# Reading an antibody interface with a bacterial DUF2442 protein

Target, a bacterial DUF2442 domain-containing protein: MNPRVKTVVAKDDHTLELQFESGEVGIYDFNPHLEFGIFQELKDLDYFRQARVENGTVAWPNEQDVCPDTLYEGSLKLANRDQS

Starting antibody Fv: VH: QVQLVQSGAEVKKPGASVKVSCKASGYTETKPNFGWFRQAPGQGLEWIGDIYAPVGYTNYNEIFKGKATMTADTSTNTAYMELSSLRSEDTAVYYCSRRSNDYGHAYWGQGTLVTVSS VL: DIQMTQRPDSLSASVGDRVTMSCKSSQSLFDLLFGINFLTWYQQKPGQPPKLLIYWASTRASGVPDRFSGSGSGTDFTFTISSLQPEDIATYYCQNEYGRLKTFGQGTKVEIK

Predicted complex (target, then binder):
């Protein structure tokens, strides 16, 4: 089972900086997902910045949520905080 | 029924600019997303860019950055594309389109012929 | 850059024939978040704007006859006309809609013998 999201920071380039419960930090590029359904609202950066952690994953107020395995597997990992 | 009506054909000299308009009418989506495309005579379709009108979020094909500028006016449900520094290679039919909510460009304008000649 | 390559460039077939063409992308178009392929097929008849036929690689758009179908995943996609009709004379384009760069293939021109 993949580590769950502990914190999220939404960036101005439509990426998410994620800290996982494993201590890993990842960058998730959300740009590919902006053309599908209700996720088109995320093109608005003010709305994108409302990303929050819910139940170990990322969600937005209008019921956009993301499979937590997708966030972990799709993130570019920067460092393992447990080893630093 | 969504309908896209583009401005009329234009003839321009090299170095000039042109602004093509695209007015949407009929069923109005709350979050309009307009696409722009071109097709040179005898050539295939080329994506120029798209604009999410509510906030002006844009994506451009890299070869059109600095060449094309897309804007939108949500109050009139109209998208615009301006091409600068026109060259003879820019002669083409230019299309606008609207995306449906979940998939590709289902609604297309009739096309605007821009001819660049000296 | 995602490059889209269509084959063949043109084909000629008789009314009633099964027609198949391919579209290959330089990178996967499969979106892990939604579990779909962002590959779209358009038909363009001479003097007309393009018409959307297939989205998500295999889903027919509303009002599109069932003789048109799409298949494939990842980088390799196929478009099929099960029984070619005279009104199907057109050029068919695939388009990548995954990510920010939304490139077209060069098109496949379909003619009747």
């Amino acid at each position: 089972m993949n580590p769950r999201v502990k914190t999220v920071v939404a960036k101005d380039d439509h990426t998410l900086e994620l800290q996982f419960e494993s201590g890993e930090v990842g960058i998730y590029d959300f740009n590919p997902h902006l053309e599908f359904g209700i996720f088109q609202e995320l093109k608005d950066l003010d709305y994108f910045r409302q990303a929050r952690v819910e139940n170990g994953t990322v969600a937005w107020p209008n019921e956009q949520d993301v499979c937590p395995d997708t966030l972990y597997e799709g993130s570019l990992k920067l460092a393992n905080r447990d080893q630093s | 029924q969504v309908q896209l009506v583009q401005s009329g054909a234009e003839v321009k000299k090299p170095g000039a600019s042109v602004k093509v308009s695209c007015k949407a009418s009929g069923y109005t989506e709350t979050k309009p997303n307009f696409g722009w495309f071109r097709q040179a005579p005898g050539q295939g379709l080329e994506w120029i860019g798209d604009i999410y009108a509510p906030v002006g979020y844009t994506n451009y094909n890299e070869i059109f950055k600095g060449k094309a500028t897309m804007t939108a006016d949500t109050s009139t449900n109209t998208a615009y594309m301006e091409l600068s520094s026109l060259r003879s290679e820019d002669t083409a039919v230019y299309y606008c389109s609207r995306r449906s909510n979940d998939y590709g460009h289902a609604y297309w304008g009739q096309g605007t012929l821009v001819t660049v000649s000296s | 850059d995602i490059q889209m390559t269509q084959r063949p460039d043109s084909l000629s077939a008789s009314v009633g024939d099964r027609v198949t063409m391919s579209c290959k992308s330089s990178q996967s178009l499969f979106d892990l978040l939604f579990g779909i392929n962002f590959l779209t097929w358009y038909q363009q008849k001479p003097g007309q704007p393009p018409k959307l036929l297939i989205y998500w690689a295999s889903t027919r758009a509303s009002g599109v006859p069932d003789r048109f179908s799409g298949s494939g995943s990842g980088t390799d996609f196929t478009f099929t006309i099960s029984s070619l009709q005279p009104e199907d004379i057109a050029t068919y384009y695939c388009q990548n809609e995954y990510g920010r760069l939304k490139t077209f293939g060069q098109g496949t021109k379909v003619e009747i013998k």

The site centers on target residues 30–44, which mix aromatics (F30, H33, F36, F39) with polar side chains (E35, Q40, E41, K43), and includes V66 and T70. Binder residues carry H: or L: for heavy or light chain, numbered sequentially along each; unprefixed residues are the target's. All structures and outcomes are model predictions, and experiments might disagree.

## Variant 1

H:K31E, H:Y52F, H:D102F and L:D31E replace residues that respectively graze E41, rest against K43, graze G37 and hydrogen-bond to H33. Does predicted binding rise?

No, it falls sharply, and the complex cannot be modelled reliably. A glutamate near E41 may be repelled, but no substitution can be singled out.

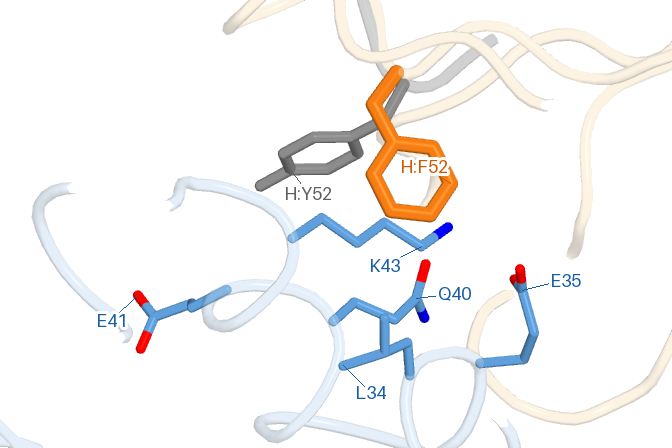
H:Y52F overlaid on the earlier pose near Q40, E41 and K43, with the old side chain gray, the new orange and the target blue. Each close-up shows one of several predicted models, with close polar atoms joined by dashes; the description keeps to bonds found in a majority of the models.

## Variant 2

H:E29D and H:P32V alter CDR-H1 residues without stable target contacts, while L:L32R replaces a leucine brushing T70. Does this help, hurt or do neither?

It helps predicted binding, and this becomes the current lead. L:R32 forms a salt bridge with E73, a plausible contributor, though the heavy-chain substitutions could matter indirectly.

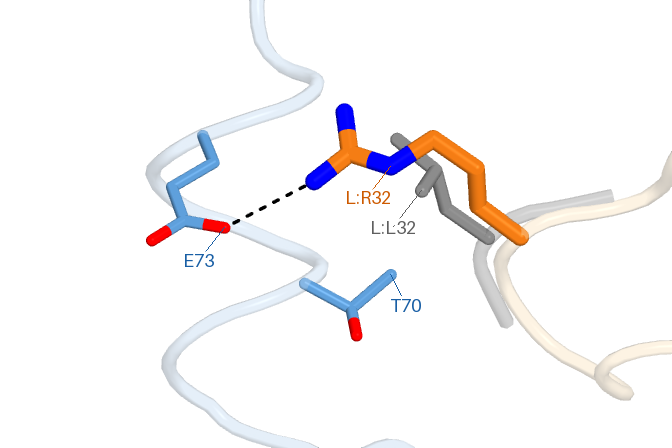
L:L32R beside T70 and E73.

## Variant 3

L:K102R replaces a CDR-L3 lysine that lies against E35 and forms a salt bridge with it. Is binding lost?

Yes, predicted binding declines, so lysine stays. Arginine makes the same contacts, which leaves the decline unexplained.

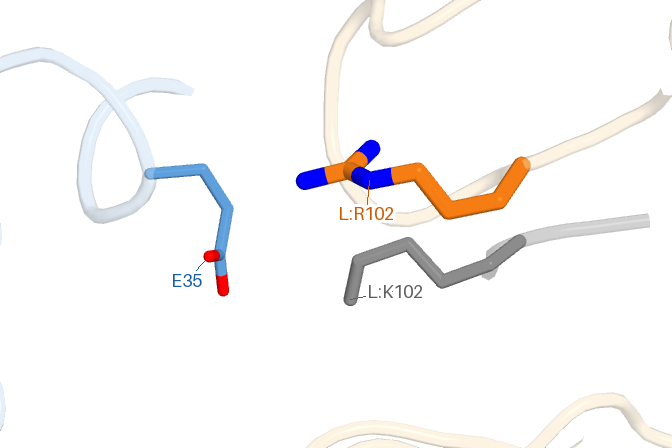
L:K102R beside E35.

## Variant 4

Suppose H:Y52W, L:D31L and L:L33R are introduced. The old residues respectively lean on K43, hydrogen-bond to H33, and nestle among F30, H33, V66 and T70. What happens to binding?

It probably weakens greatly; no dependable pose emerges. Burying arginine's charge in a largely nonpolar pocket is one possible cause.

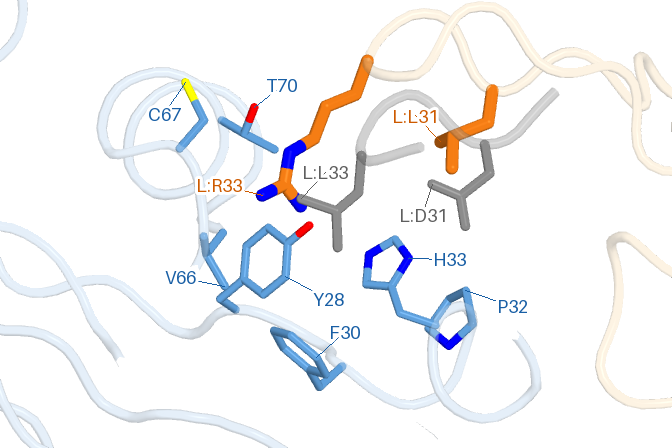
L:L33R and L:D31L overlaid on the earlier pose near F30, H33, V66 and T70.

## Variant 5

Consider H:K31E, H:Y57E, L:D31N and L:G99Q. In the current lead, H:K31 pairs with E41, H:Y57 covers H14, L34 and K43, L:D31 hydrogen-bonds to H33, and L:G99 skims N31, P32 and E35. Is the effect enhancing, neutral or detrimental?

It is predicted to be strongly detrimental, leaving the pose uncertain. Reversing a paired charge and removing an aromatic ring could both contribute.

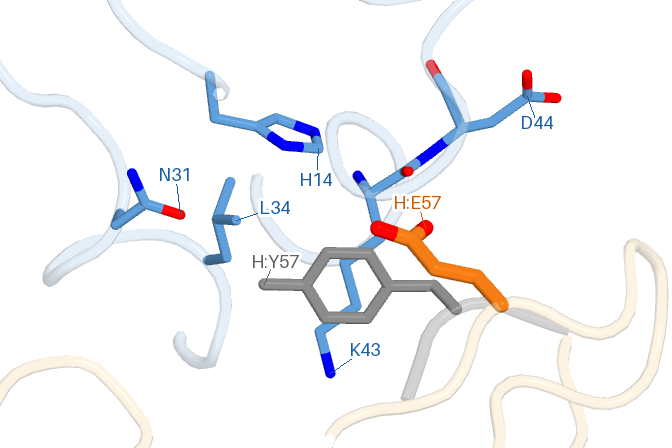
H:Y57E overlaid on the earlier pose near H14, L34 and K43.

## Variant 6

H:Y52W alone enlarges the CDR-H2 ring resting on K43. Does binding rise?

Yes, computed binding rises, giving a new lead. Tryptophan reaches Q40 as well as K43, and its broader face apparently outweighs a lost hydrogen bond between H:N33 and K43. Variant 4's decline therefore probably involves its light-chain substitutions.

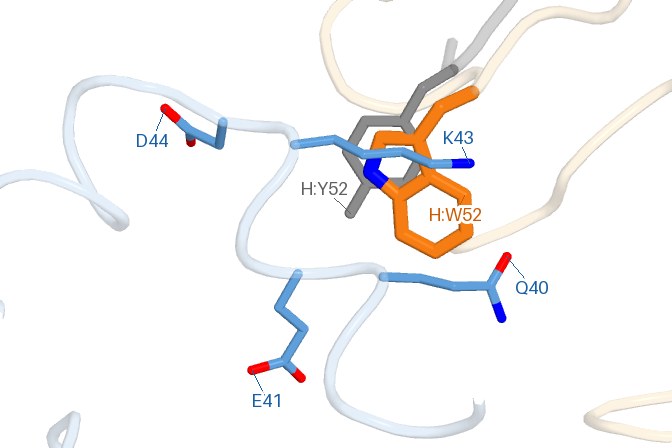
H:Y52W beside Q40, E41, K43 and D44.

## Variant 7

Take H:A53P, H:R99D, L:L33F and L:F38M. H:A53 has no lasting contact, H:R99 hydrogen-bonds to the E35 backbone, L:L33 occupies the F30 pocket, and L:F38 touches F36. Do they help, hurt or change nothing?

They help in the model, and all are carried forward. L:F33 additionally reaches F39, H:D99 hydrogen-bonds to Q40, L:M38 keeps the F36 contact, and H:P53 stays clear of the target. H:N33 gains hydrogen bonds to E35, Q40 and K43.

Fuller packing and this polar network may share the credit. They come at the expense of contacts from H:Y57 to H14, L:D31 to H33 and L:Y98 to P32.

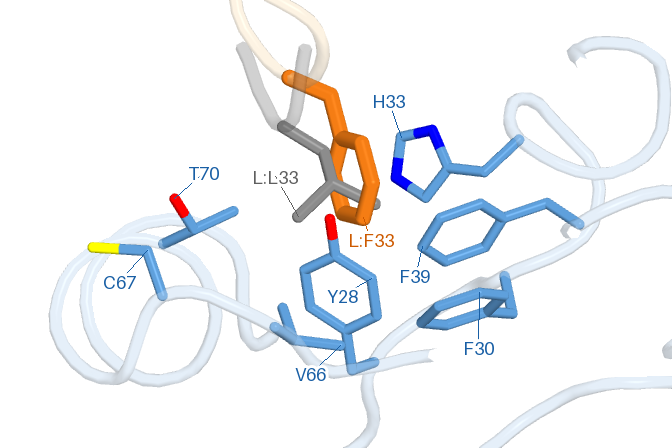
L:L33F among F30, H33, F39, V66 and T70.

## Variant 8

L:F33L restores the pocket leucine in place of the ring reaching F39, while L:R100G and L:K102R alter residues now lacking stable contacts. Is binding lost?

Yes, modelled binding declines, and the lead stands. Leucine loses F39, although L:D31 regains its bond to H33. L:G100 only skims P32 and E35, and L:R102 makes no lasting contact. Poorer pocket filling is plausible, but L:K102R also hurts alone in variant 3.

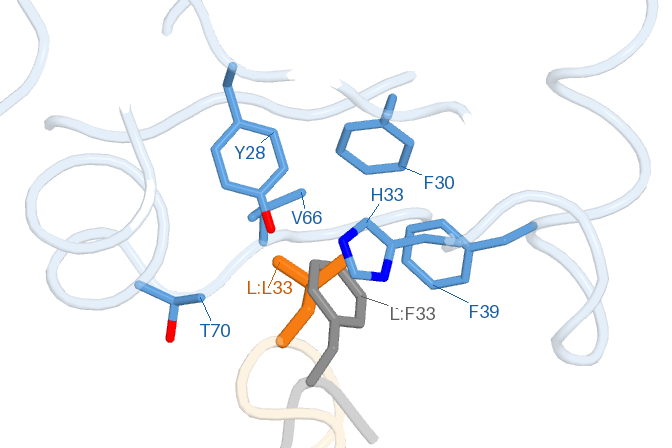
L:F33L among F30, H33, F39, V66 and T70.

## Variant 9

Suppose L:F34I replaces the CDR-L1 ring lying against H33, F36 and F39. What happens?

Binding is expected to weaken, so phenylalanine stays. Isoleucine retains only F36, and a renewed salt bridge between L:R32 and E73 does not compensate. This aromatic cluster seems to need a ring's reach as well as hydrophobicity.

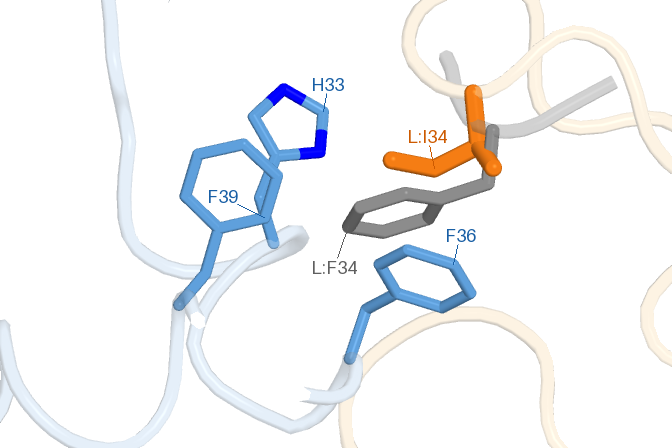
L:F34I beside H33, F36 and F39.

## Variant 10

H:N101I changes a residue grazing G37 and I38, while L:F33W and L:F34N replace the rings that share H33 and F39. How would you classify the effect on affinity?

It is detrimental in the prediction, and the lead is unchanged. H:I101 settles against G37 and I38, but L:W33 gains Y28 while losing F30, F39 and V66, and L:N34 keeps only F36. Lost aromatic packing likely outweighs the gains.

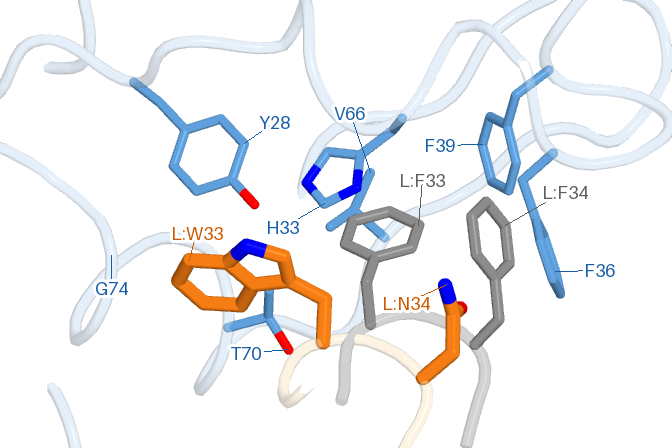
L:F33W and L:F34N near Y28, H33, F36, F39 and T70.

## Variant 11

H:N101G removes the CDR-H3 side chain brushing G37 and I38. Does binding rise?

No, the prediction stays about flat, and asparagine is kept. Glycine makes no stable contact, suggesting that the light touch contributes little.

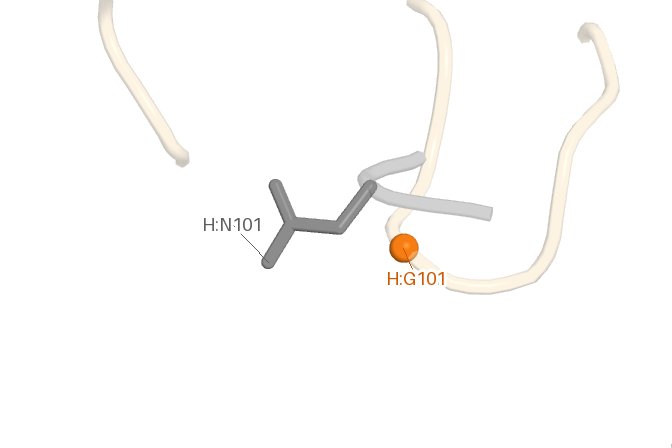
H:N101G, with no target residue close enough to show.

## Variant 12

Consider H:K31H, H:W52V and H:D99H. The lysine pairs with E41, the tryptophan now spans Q40, E41, K43 and D44, and the aspartate hydrogen-bonds to Q40. Helpful, harmful or neutral?

The set is predicted to be very harmful, with no trustworthy pose. Valine is probably too small to cover that surface, and the histidines may disrupt neighboring polar contacts.

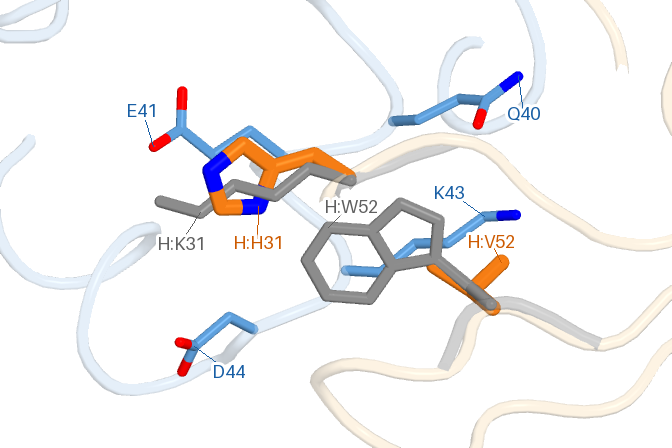
H:W52V and H:K31H overlaid on the earlier pose near Q40, E41, K43 and D44.

## Variant 13

H:N33E replaces the CDR-H1 asparagine that hydrogen-bonds to E35 and K43, and to Q40 through a backbone bond. Is binding lost?

Yes, computed binding drops steeply, so asparagine stays. Glutamate keeps the Q40 bond and forms a salt bridge with K43, but sits close to the negative E35, which also loses its bond to H:N59. Repulsion likely dominates, despite new H:Y103 packing on F36 and G37.

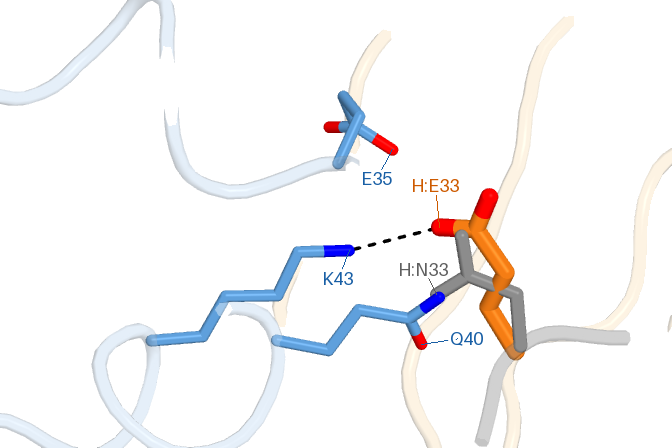
H:N33E beside E35, Q40 and K43.

## Variant 14

Suppose H:N33K, H:N59F, L:F33W and L:W56D are combined. Both asparagines hydrogen-bond to E35, L:F33 fills the pocket, and L:W56 rests on F36. What follows?

Binding probably weakens greatly, and the lead holds. H:K33 bonds to the E35 backbone and keeps Q40 but loses K43, H:F59 merely grazes E35, and L:D56 lets go of F36. L:W33 keeps the pocket contacts and adds Y28, so the other losses are likelier causes.

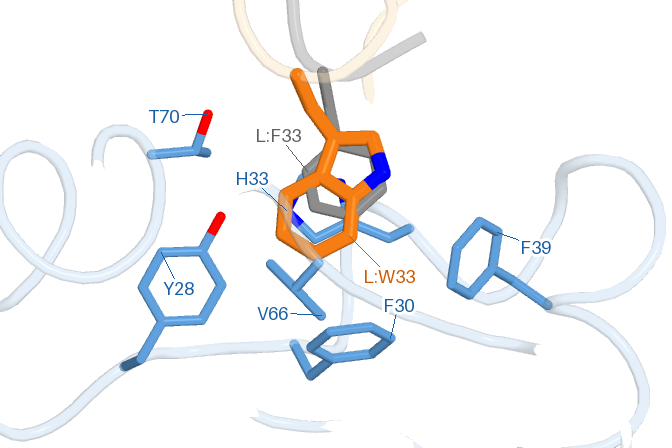
L:F33W among Y28, F30, H33, F39, V66 and T70.

## Variant 15

H:S100N changes a CDR-H3 serine with no stable target contact. Is this enhancing, neutral or detrimental?

It is roughly neutral for predicted affinity, and serine is retained. Asparagine does not engage the target either, which probably explains the indifference.

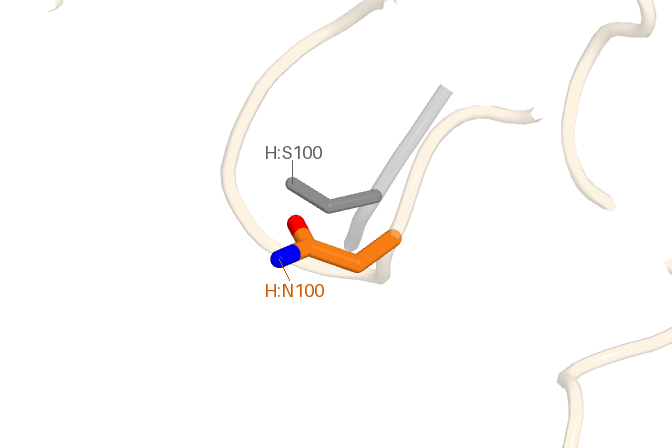
H:S100N, with no target residue near enough to draw.

## What this target wants

The best design is variant 7, carrying H:E29D, H:P32V, H:Y52W, H:A53P, H:R99D, L:L32R, L:L33F and L:F38M. It is predicted to bind far better than the start, with a confidently modelled interface.

Final sequence: VH: QVQLVQSGAEVKKPGASVKVSCKASGYTDTKVNFGWFRQAPGQGLEWIGDIWPPVGYTNYNEIFKGKATMTADTSTNTAYMELSSLRSEDTAVYYCSRDSNDYGHAYWGQGTLVTVSS VL: DIQMTQRPDSLSASVGDRVTMSCKSSQSLFDRFFGINMLTWYQQKPGQPPKLLIYWASTRASGVPDRFSGSGSGTDFTFTISSLQPEDIATYYCQNEYGRLKTFGQGTKVEIK

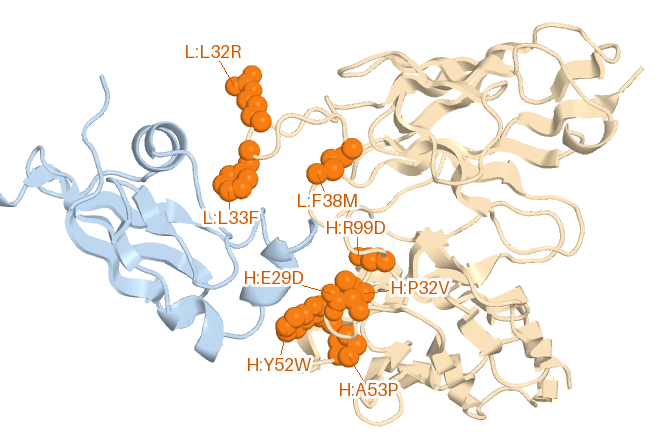
The final complex, with the target pale blue, the binder pale orange and side chains differing from the start as orange spheres.

On the light chain, the predictions favor phenylalanines at L:33 and L:34 against the aromatic cluster, with nonpolar L:I36, L:M38 and L:W56 around F36. The evidence is clearest for L:F34, which is tested alone.

On the heavy chain, they favor tryptophan at H:52 across Q40 to D44, and neutral asparagine at H:33 bridging E35 and K43. Supporting contacts, never tested singly, come from H:K31 to E41, H:Y57 to L34 and K43, H:N59 to E35, and H:D99 to Q40. H:100 and H:101 tolerate the single substitutions tried.

The predictions argue against an acid at H:33, a smaller replacement for L:F34 and arginine at L:102. More tentatively, they discourage a charge in the L:33 pocket, a small residue at H:52 and the loss of H:K31's positive charge.